Editing an antibody against a bacterial histidine kinase

The target is a bacterial histidine kinase, possibly just one domain of it. The binding site spans helices, a strand and neighbouring loops, and mixes charged with hydrophobic side chains.

Target sequence: MNILLVDDEKKFASMLAKRLKLRGIKVDYFFDANTAIQRVENCKNYDVAVLDVKMPGMGGIELRRKLSSIDPRMKFIFLTGHGSKNDYKTGISEASYYLPKPLKINDLIETLYVVAPQNEENKNNF

Starting antibody Fv: VH: EVQLLESGGGLVQPGGSLRLSCAASGFTISSFNMGWVRQAPGKGLEWVSSISFLLGRAYYADSVKGRFTISRDNSKNTLYLQMNSLRAEDTAVYYCAKYLTGYTPSNDEYWGQGTLVTVSS VL: DIQMTQSPSSLSASVGDRVTITCRASQYVYEDLNWYQQKPGKAPKLLIYSATSLQSGVPSRFSGSGSGTDFTLTISSLQPEDFATYYCQQDESPRSTFGQGTKVEIK

Predicted structure:
């Protein structure tokens, strides 16, 4: 599966991308919403976007709306600040999930395999 | 108020079986990583088993793999540890834990009081 | 499995002392390192998660530092209620192992 990661915390984003790559997950990462939009507009396909909710300029919720308008099949996972109850939204039917920071990578990986377009290979890569 | 209440401990002979229960209240167990940690008398903490929040995937310490089974019953909001082929080295206080990770932003970690398992002839 | 090694195994200190406990992982665990306090006859209590984050309700005299393989728990001014055994735990792996513990005794 191909992952788009957008988080303005550069060290966090690059480290998370490296950890996912070690697990055999293809990931491109960006530090702001506009560069991520440009990448998707240039026809790069992603199965799941992992978006930080709070970013300078365009936050993750608005970014999701723009990416969905370009590729309606893309699924989304949001990363939220610690202790924020108002940012949480659940529902598999919405194809969106929220995970708190500090992020546990195993929770993200399980969520990726639930959210991504399903095939038996994705489930077997656990 | 979050509570974890372990039960099912007791005295059992080597080779015997026991099922521990952990009744949870104040939260939904399927929304959190849950697990069992044990402590032998006078010893440190040993992770035993965990169950993942979303897929319910089970993980086991090598010392118990193949003998213990973690499970959950979401309708009863209860975590279980089925312990088979018990050995003297399994003698410990067994704690049930709700870990920080899961779906909720209010992500406090909680532990039960523990239940004693004694494996002795 | 990832082996966690704590140092020292025990220590004695006076009220008001700065206490430092170290934890070393046999493999790189990033920031996935937790610290627990356990008093005799009680369940463990989470103090620090993700190496540096203070759990809700834990006094600010407790702090965690480090990343990768070397981690430190610091008590800036030891109080009588801090008599306990302290454990580190990695959770980078689903097989989340504990250190052997450090017993802190008050002189």
């Amino acid at each position: 599966m191909n992952i788009l990661l957008v988080d303005d915390e550069k060290k966090f984003a690059s480290m998370l991308a490296k950890r996912l790559k070690l697990r055999g997950i293809k990931v491109d990462y960006f530090f702001d919403a506009n560069t991520a939009i440009q990448r998707v507009e240039n026809c790069k396909n992603y199965d799941v976007a992992v978006l930080d909710v709070k970013m300078p300029g365009m936050g993750g919720i608005e970014l999701r709306r723009k990416l969905s308008s370009i590729d309606p099949r893309m699924k989304f996972i949001f990363l939220t600040g610690h202790g924020s109850k108002n940012d949480y939204k659940t529902g598999i039917s919405e194809a969106s999930y929220y995970l708190p920071k500090p992020l546990k990578i195993n929770d993200l990986i399980e969520t990726l395999y639930v959210v991504a377009p399903q095939n038996e290979e994705n489930k077997n890569n656990f | 108020e979050v509570q974890l209440l372990e039960s099912g401990g007791g005295l059992v002979q080597p080779g015997g079986s026991l099922r521990l229960s952990c009744a949870a209240s104040g939260f939904t167990i399927s929304s959190f990583n849950m697990g069992w940690v044990r402590q032998a008398p006078g010893k440190g903490l040993e992770w035993v088993s965990s169950i993942s929040f979303l897929l319910g995937r089970a993980y086991y310490a090598d010392s118990v793999k193949g003998r213990f089974t973690i499970s959950r019953d979401n309708s009863k909001n209860t975590l279980y540890l089925q312990m088979n082929s018990l050995r003297a080295e399994d003698t410990a206080v067994y704690y049930c834990a709700k870990y920080l990770t899961g779906y909720t932003p209010s992500n406090d970690e909680y532990w039960g009081q523990g239940t004693l398992v004694t494996v002795s002839s | 499995d990832i082996q966690m090694t704590q140092s020292p195994s025990s220590l004695s200190a006076s009220v008001g002392d700065r206490v430092t406990i170290t934890c070393r992982a046999s493999q790189y665990v990033y920031e996935d390192l937790n610290w627990y306090q356990q008093k005799p006859g009680k369940a463990p209590k989470l103090l620090i998660y993700s190496a540096t984050s203070l759990q809700s309700g834990v006094p600010s005299r407790f702090s965690g530092s480090g990343s990768g393989t070397d981690f430190t728990l610091t008590i800036s001014s030891l109080q009588p209620e801090d008599f306990a055994t302290y454990y580190c735990q990695q959770d980078e792996s689903p097989r989340s192992t504990f250190g052997q513990g450090t017993k802190v005794e008050i002189k």

Residues are numbered sequentially along each chain, not by an antibody scheme. At the start, the heavy chain meets the target around Asp107 and Glu110, and the light chain around Arg19, Pro102 and Lys104. All structures and binding effects here are computed, not measured. Each candidate is made from and compared with the reference, the best design so far.

1. Would heavy-chain Phe53 to Leu, with light-chain Asp32 to Asn, change binding? Phe53, in CDR-H2, rests against target Asp107, and Asp32, in CDR-L1, forms salt bridges with target Arg19 and Lys104. Prediction: Yes, binding weakens. No reliable pose emerges. Removing a charge beside two basic residues may hurt, but the edits cannot be separated.

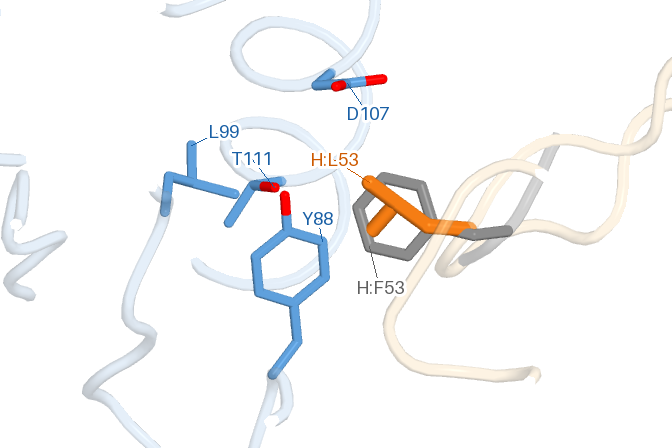
Heavy-chain Phe53 to Leu near target Asp107 and Thr111, with the old side chain gray, the new one orange and target residues blue. The close-ups each come from a single predicted structure, whose polar contacts are dashed; the text counts only contacts that most of the models share.

2. Is heavy-chain Phe53 to Val, which replaces that ring against target Asp107, worth making alone? Prediction: Probably, as a gain in binding is expected. Val53 only grazes target Glu110. Heavy-chain Tyr103 gains contact with target Leu99 and a hydrogen bond to the Asp107 backbone, while heavy-chain Thr101 loses its bond to Asp107. The smaller residue may let neighbouring loops settle. This becomes the reference.

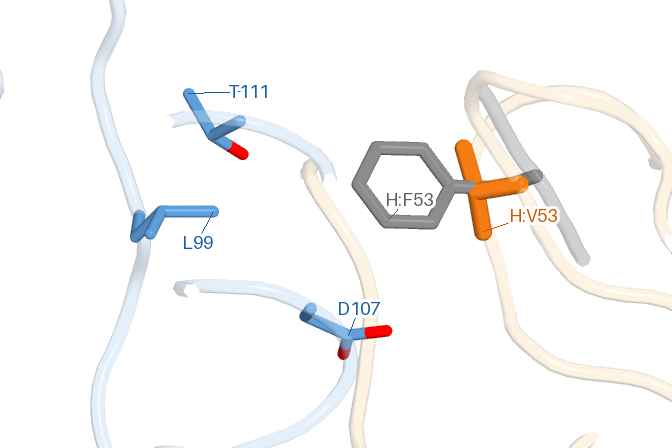
Heavy-chain Phe53 to Val, with target Leu99, Asp107 and Thr111.

3. Is heavy-chain Ser52 to Thr, with light-chain Tyr30 to Phe, affinity-enhancing, affinity-reducing or neutral? Ser52 hydrogen-bonds to target Glu110, and Tyr30, in CDR-L1, lies against target Met15 and Arg19. Prediction: Affinity-reducing. Both replacements keep those interactions, and new hydrogen bonds appear elsewhere, so the contacts do not explain the decline.

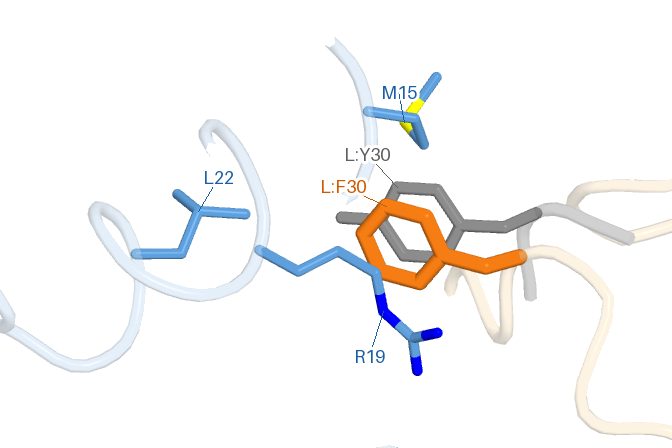
Light-chain Tyr30 to Phe, with target Met15, Arg19 and Leu22.

4. How does a candidate with heavy-chain Leu55 to His and Leu100 to Asn fare? Leu55, in CDR-H2, touches target Glu110, Val114 and Phe126 and bonds to Glu110 through its backbone. Leu100, in CDR-H3, has no lasting target contact. Prediction: Far worse, with no dependable pose. Polar histidine may suit the Val114 and Phe126 patch poorly, or Asn100 may unsettle its loop.

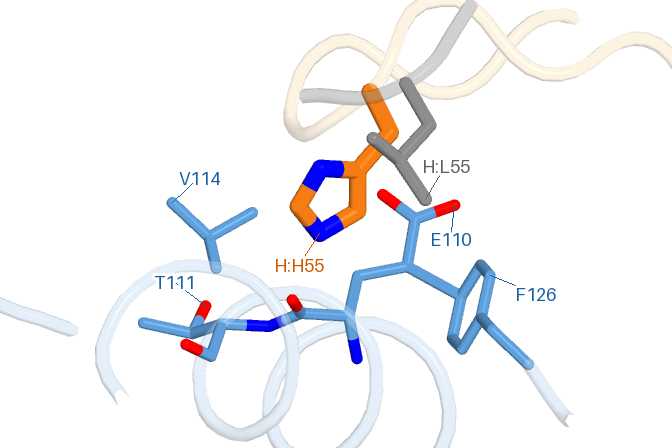
Heavy-chain Leu55 to His, laid onto the reference pose, with target Glu110, Val114 and Phe126.

5. Would heavy-chain Gly102 to Ser, with light-chain Ser93 to Phe, alter binding? Gly102, in CDR-H3, brushes target Leu99, Pro100 and Asp107, while Ser93, in CDR-L3, makes no consistent contact. Prediction: No, essentially not. Ser102 meets target Pro100 and bonds to Asp107 through both backbone and side chain, and Phe93 leans on target Arg23. The edits may each matter little, or they may cancel. Neither is kept.

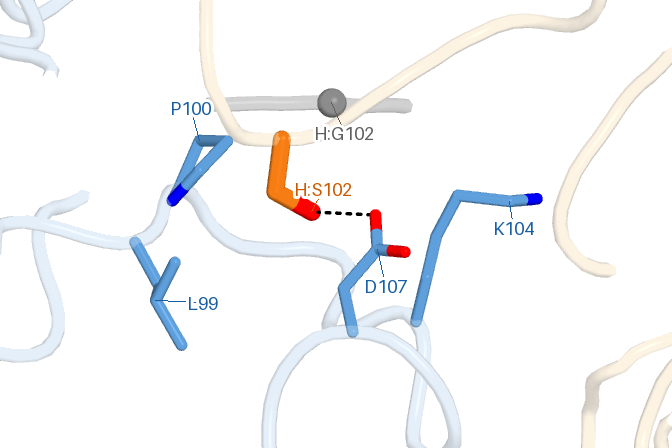
Heavy-chain Gly102 to Ser, with target Leu99, Pro100 and Asp107.

6. Are light-chain Tyr30 to Arg and Asp32 to Asn worthwhile? Tyr30 covers target Met15 and Arg19, and Asp32 pairs with target Arg19 and Lys104. Prediction: Probably not, as binding falls sharply. The complex has no reliable pose. Adding a positive charge while removing a negative one plausibly disfavours this basic surface.

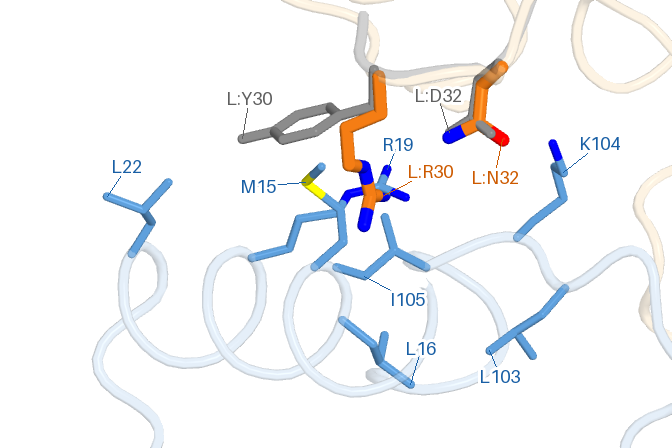
Light-chain Tyr30 to Arg and Asp32 to Asn, laid onto the reference pose, with target Met15, Arg19 and Lys104.

7. Which way do heavy-chain Asn33 to His and light-chain Asp32 to Arg move affinity? Asn33, in CDR-H1, hydrogen-bonds to target Asp107, and Asp32 holds its salt bridges to target Arg19 and Lys104. Prediction: Downward. His33 keeps the bond. Arg32 gives up the salt bridges, instead bonding to the target Pro102 backbone and lying against Lys104. Charge repulsion is a likely cost, though His33 may contribute.

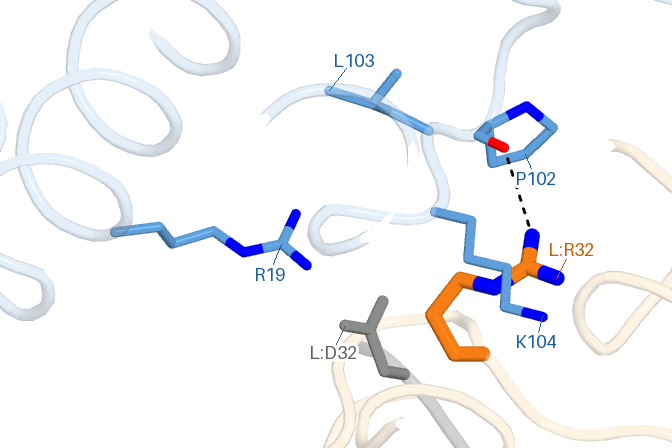
Light-chain Asp32 to Arg, with target Arg19, Pro102 and Lys104.

8. How does heavy-chain Gly102 to Ser fare alongside light-chain Ser53 to Tyr? Gly102 skims target Leu99, Pro100 and Asp107, and Ser53, in CDR-L2, has no regular partner. Prediction: Better. Ser102 again hydrogen-bonds to target Asp107, and Tyr53 reaches target His82 and Pro102. A hydroxyl suits a carboxylate, and an aromatic ring suits histidine and proline, so either could help. Both enter the reference.

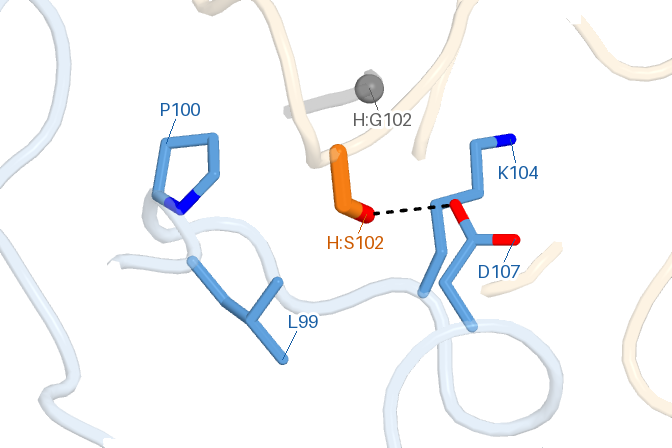
Heavy-chain Gly102 to Ser, with target Pro100, Lys104 and Asp107.

9. Would light-chain Ser93 to Phe alone make a difference? Ser93 now just reaches target Asn106. Prediction: Yes, binding is weaker. Phe93 contacts target Arg23, Asn106 and Phe126, with a backbone bond to Arg23, yet the added contact brings no benefit. Its bulk may strain CDR-L3, and it could have masked a gain from heavy-chain Ser102 in candidate 5.

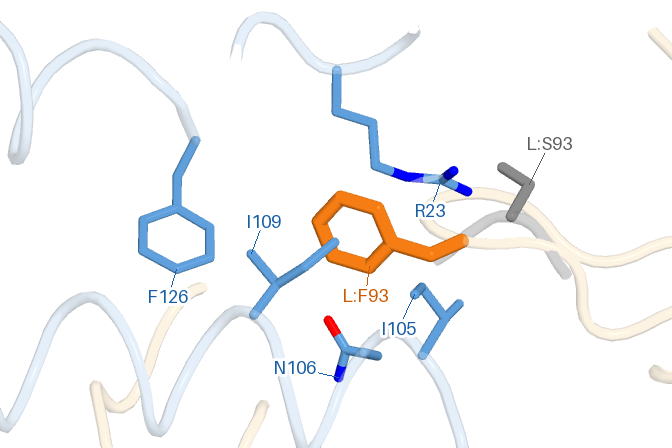
Light-chain Ser93 to Phe, with target Arg23, Asn106 and Phe126.

10. Is it worth combining light-chain Tyr30 to Phe with Ser93 to Phe? Tyr30 sits on target Met15 and Arg19, and Ser93 grazes target Asn106. Prediction: Probably not, as binding drops steeply. Phe30 spreads onto target Lys18 and Leu22, Phe93 makes only faint contact, and light-chain Glu92 loses its backbone bond to target Asn106. The drop exceeds that for Phe93 alone, suggesting that the Tyr30 hydroxyl matters.

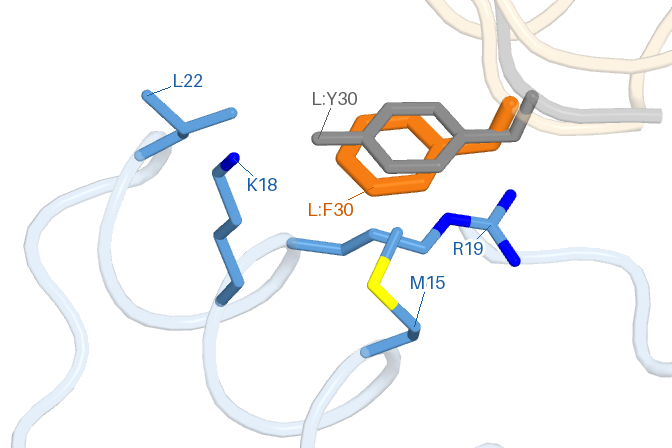
Light-chain Tyr30 to Phe, with target Met15, Lys18, Arg19 and Leu22.

11. Does light-chain Asn34 to Phe enhance affinity, reduce it or leave it alone? Asn34, at the end of CDR-L1, is in marginal contact with target Lys104. Prediction: It greatly reduces affinity. Phe34 gets no better hold on Lys104, and light-chain Glu92 again loses its bond to target Asn106. This position usually lies near the junction of the antibody chains, where a ring could displace the loops.

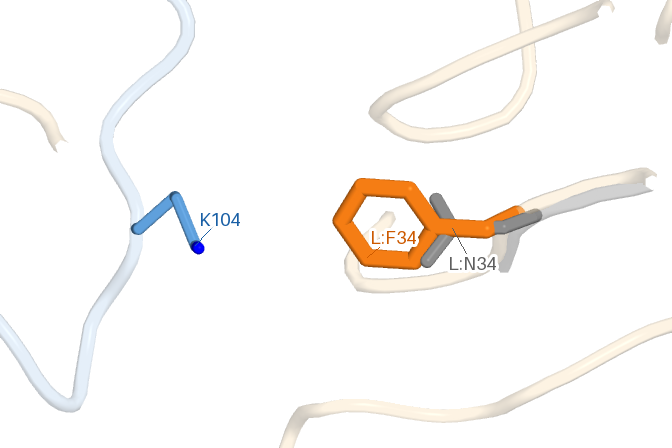
Light-chain Asn34 to Phe, with target Lys104.

12. How do light-chain Asp32 to Phe and Tyr53 to Val compare with the reference? Asp32 now pairs only with target Arg19, and Tyr53 rests on target His82 and Pro102. Prediction: Much worse. The pose shifts, Phe32 lies against target Pro102, Leu103 and Lys104, and Val53 has no stable contact. Losing both a polar partner for Arg19 and the ring contact probably outweighs the new packing.

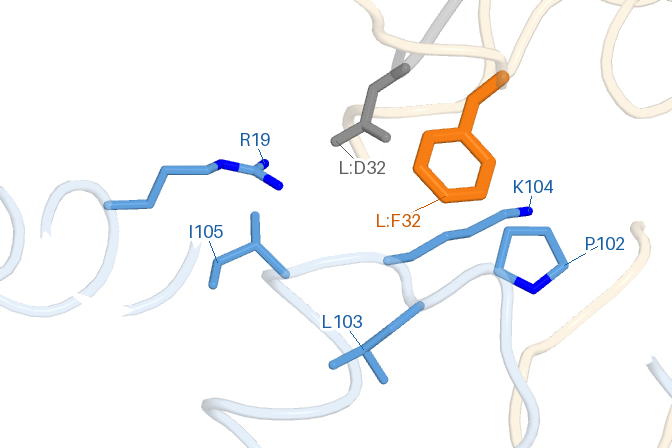
Light-chain Asp32 to Phe, with target Arg19, Pro102, Leu103 and Lys104.

13. Would light-chain Tyr30 to Phe and Tyr53 to Met affect binding? Tyr30 touches target Met15 and Arg19, and Tyr53 touches target His82 and Pro102. Prediction: Yes, they weaken it. Phe30 keeps its partners, while Met53 retains only Pro102. The missing His82 contact may matter, but Phe30 has also accompanied earlier losses.

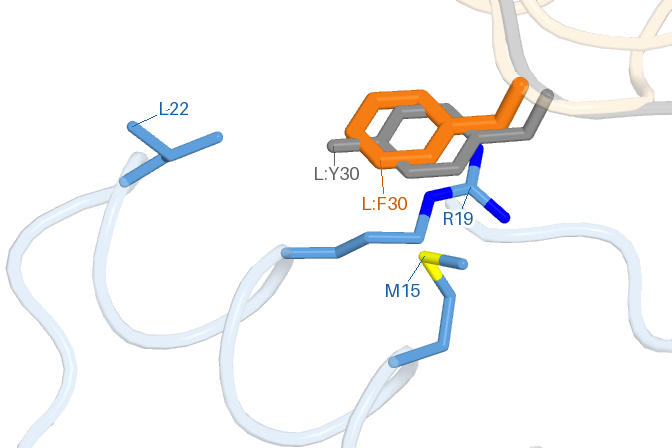
Light-chain Tyr30 to Phe, with target Met15, Arg19 and Leu22.

14. Are light-chain Tyr30 to Trp and Asp32 to Phe worth trying? Both original residues meet target Arg19, Tyr30 by packing that extends to Met15 and Asp32 by a salt bridge. Prediction: Probably not, as a large loss is expected. No trustworthy pose is found. The larger rings may crowd Arg19 while depriving it of a polar partner.

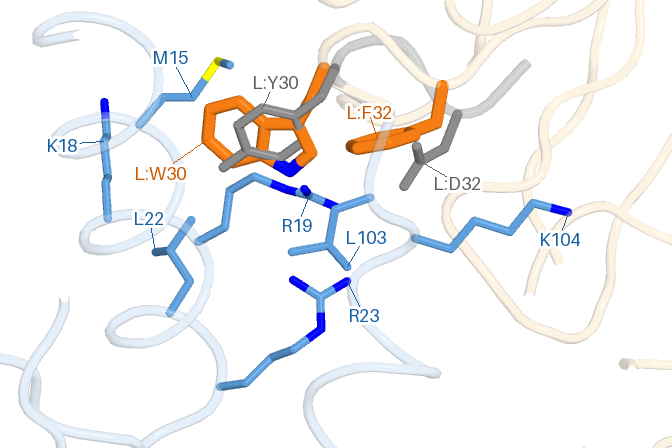
Light-chain Tyr30 to Trp and Asp32 to Phe, with target Met15, Arg19 and Lys104.

15. How should heavy-chain Leu55 to Ile, with light-chain Tyr53 to Trp, be classed? Leu55 contacts target Glu110 and Val114, and Tyr53 covers target His82 and Pro102. Prediction: Affinity-reducing. Trp53 keeps both partners, whereas Ile55 keeps its backbone bond to Glu110 but loses Val114. Leucine's shape may fit better, although the tryptophan could share the cost.

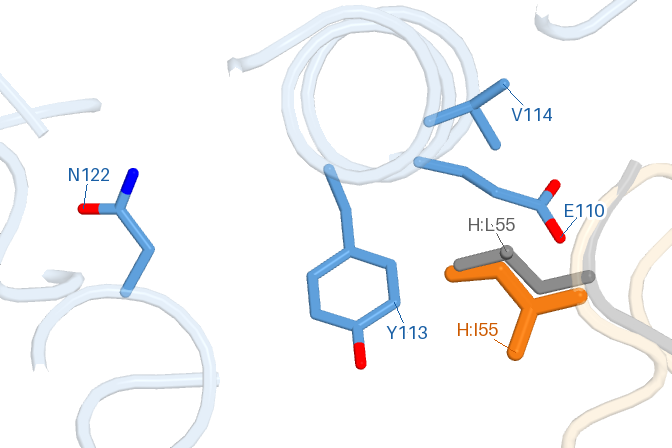
Heavy-chain Leu55 to Ile, with target Glu110, Tyr113 and Val114.

16. How does heavy-chain Ser102 to Gly fare? Ser102 sits against target Asp107 and bonds to it through backbone and side chain. Prediction: Worse. Gly102 keeps only the backbone bond, and heavy-chain Tyr103 leaves target Tyr97. This single reversal shows that serine contributes in the model, probably through its hydroxyl.

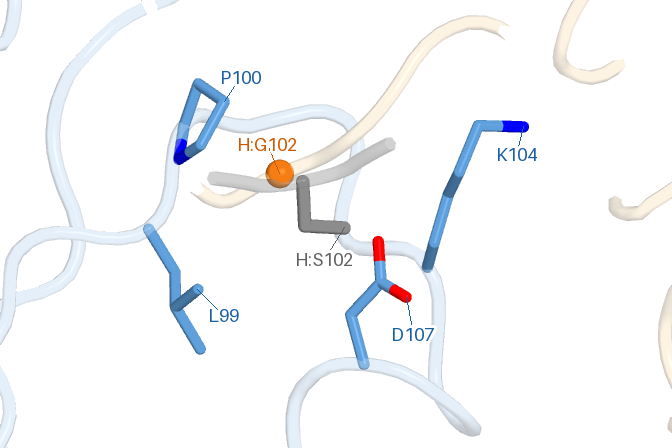
Heavy-chain Ser102 to Gly, with target Leu99, Pro100 and Asp107.

17. Would light-chain Glu31 to Asp and Asp32 to Ser change binding? Glu31 has no persistent target contact, and Asp32 forms a salt bridge with target Arg19. Prediction: Yes, they strengthen it. Ser32 hydrogen-bonds to Arg19, Asp31 grazes target Arg19 and Pro102, and light-chain Tyr28 gains target Met15. Heavy-chain Tyr103 leaves target Tyr97 here too, so that contact seems dispensable. A compact hydroxyl with an acid next door may suit Arg19, but neither edit is isolated. Both are kept.

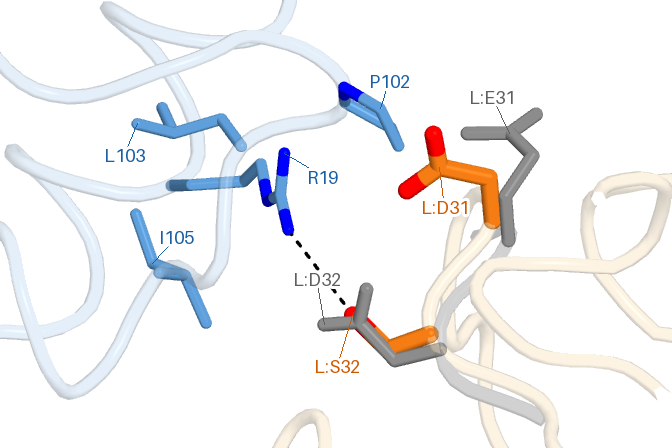
Light-chain Glu31 to Asp and Asp32 to Ser, with target Arg19, Pro102 and Leu103.

Candidate 17 is the best overall, with a confidently modelled interface and predicted binding far better than the start. It carries heavy-chain Val53 and Ser102 and light-chain Asp31, Ser32 and Tyr53.

Final sequence: VH: EVQLLESGGGLVQPGGSLRLSCAASGFTISSFNMGWVRQAPGKGLEWVSSISVLLGRAYYADSVKGRFTISRDNSKNTLYLQMNSLRAEDTAVYYCAKYLTSYTPSNDEYWGQGTLVTVSS VL: DIQMTQSPSSLSASVGDRVTITCRASQYVYDSLNWYQQKPGKAPKLLIYSATYLQSGVPSRFSGSGSGTDFTLTISSLQPEDFATYYCQQDESPRSTFGQGTKVEIK

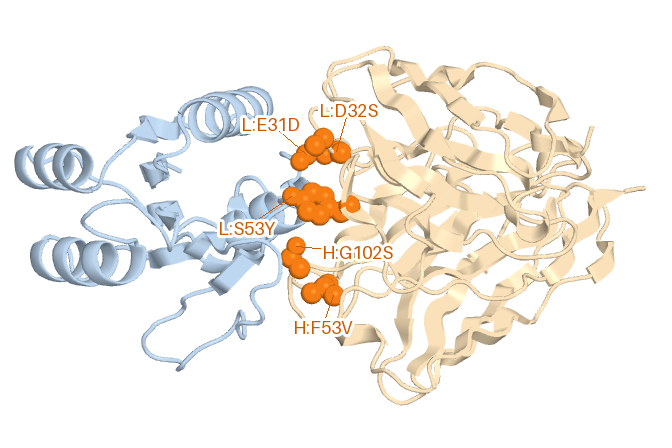
The whole final complex, with the target pale blue, the binder pale orange and side chains that differ from the start as orange spheres.

On the heavy chain, the predictions favor small polar partners for the target's acids: Asn33 and Ser102 for Asp107, and Ser52 for Glu110. Heavy-chain Leu54 and Leu55 cover target Val114, Tyr103 meets target Leu99, Asp107 and Thr111, and valine is preferred to phenylalanine at heavy-chain position 53.

On the light chain, they favor Tyr30 against target Met15 and Arg19, and Tyr53 against target His82 and Pro102. Light-chain Asp91 and Glu92, never edited, supply salt bridges to target Lys104, Arg19 and Arg23. Light-chain position 32 does best as serine beside Asp31, so it need not be charged, though both candidates with asparagine there lose ground.

The predictions argue against phenylalanine at light-chain positions 34 and 93. With less certainty, since those edits come in pairs, they also disfavor replacing light-chain Tyr30 or heavy-chain Leu55, and placing arginine or a bulky ring at light-chain position 32. Extra contact alone is a poor guide to predicted binding on this target.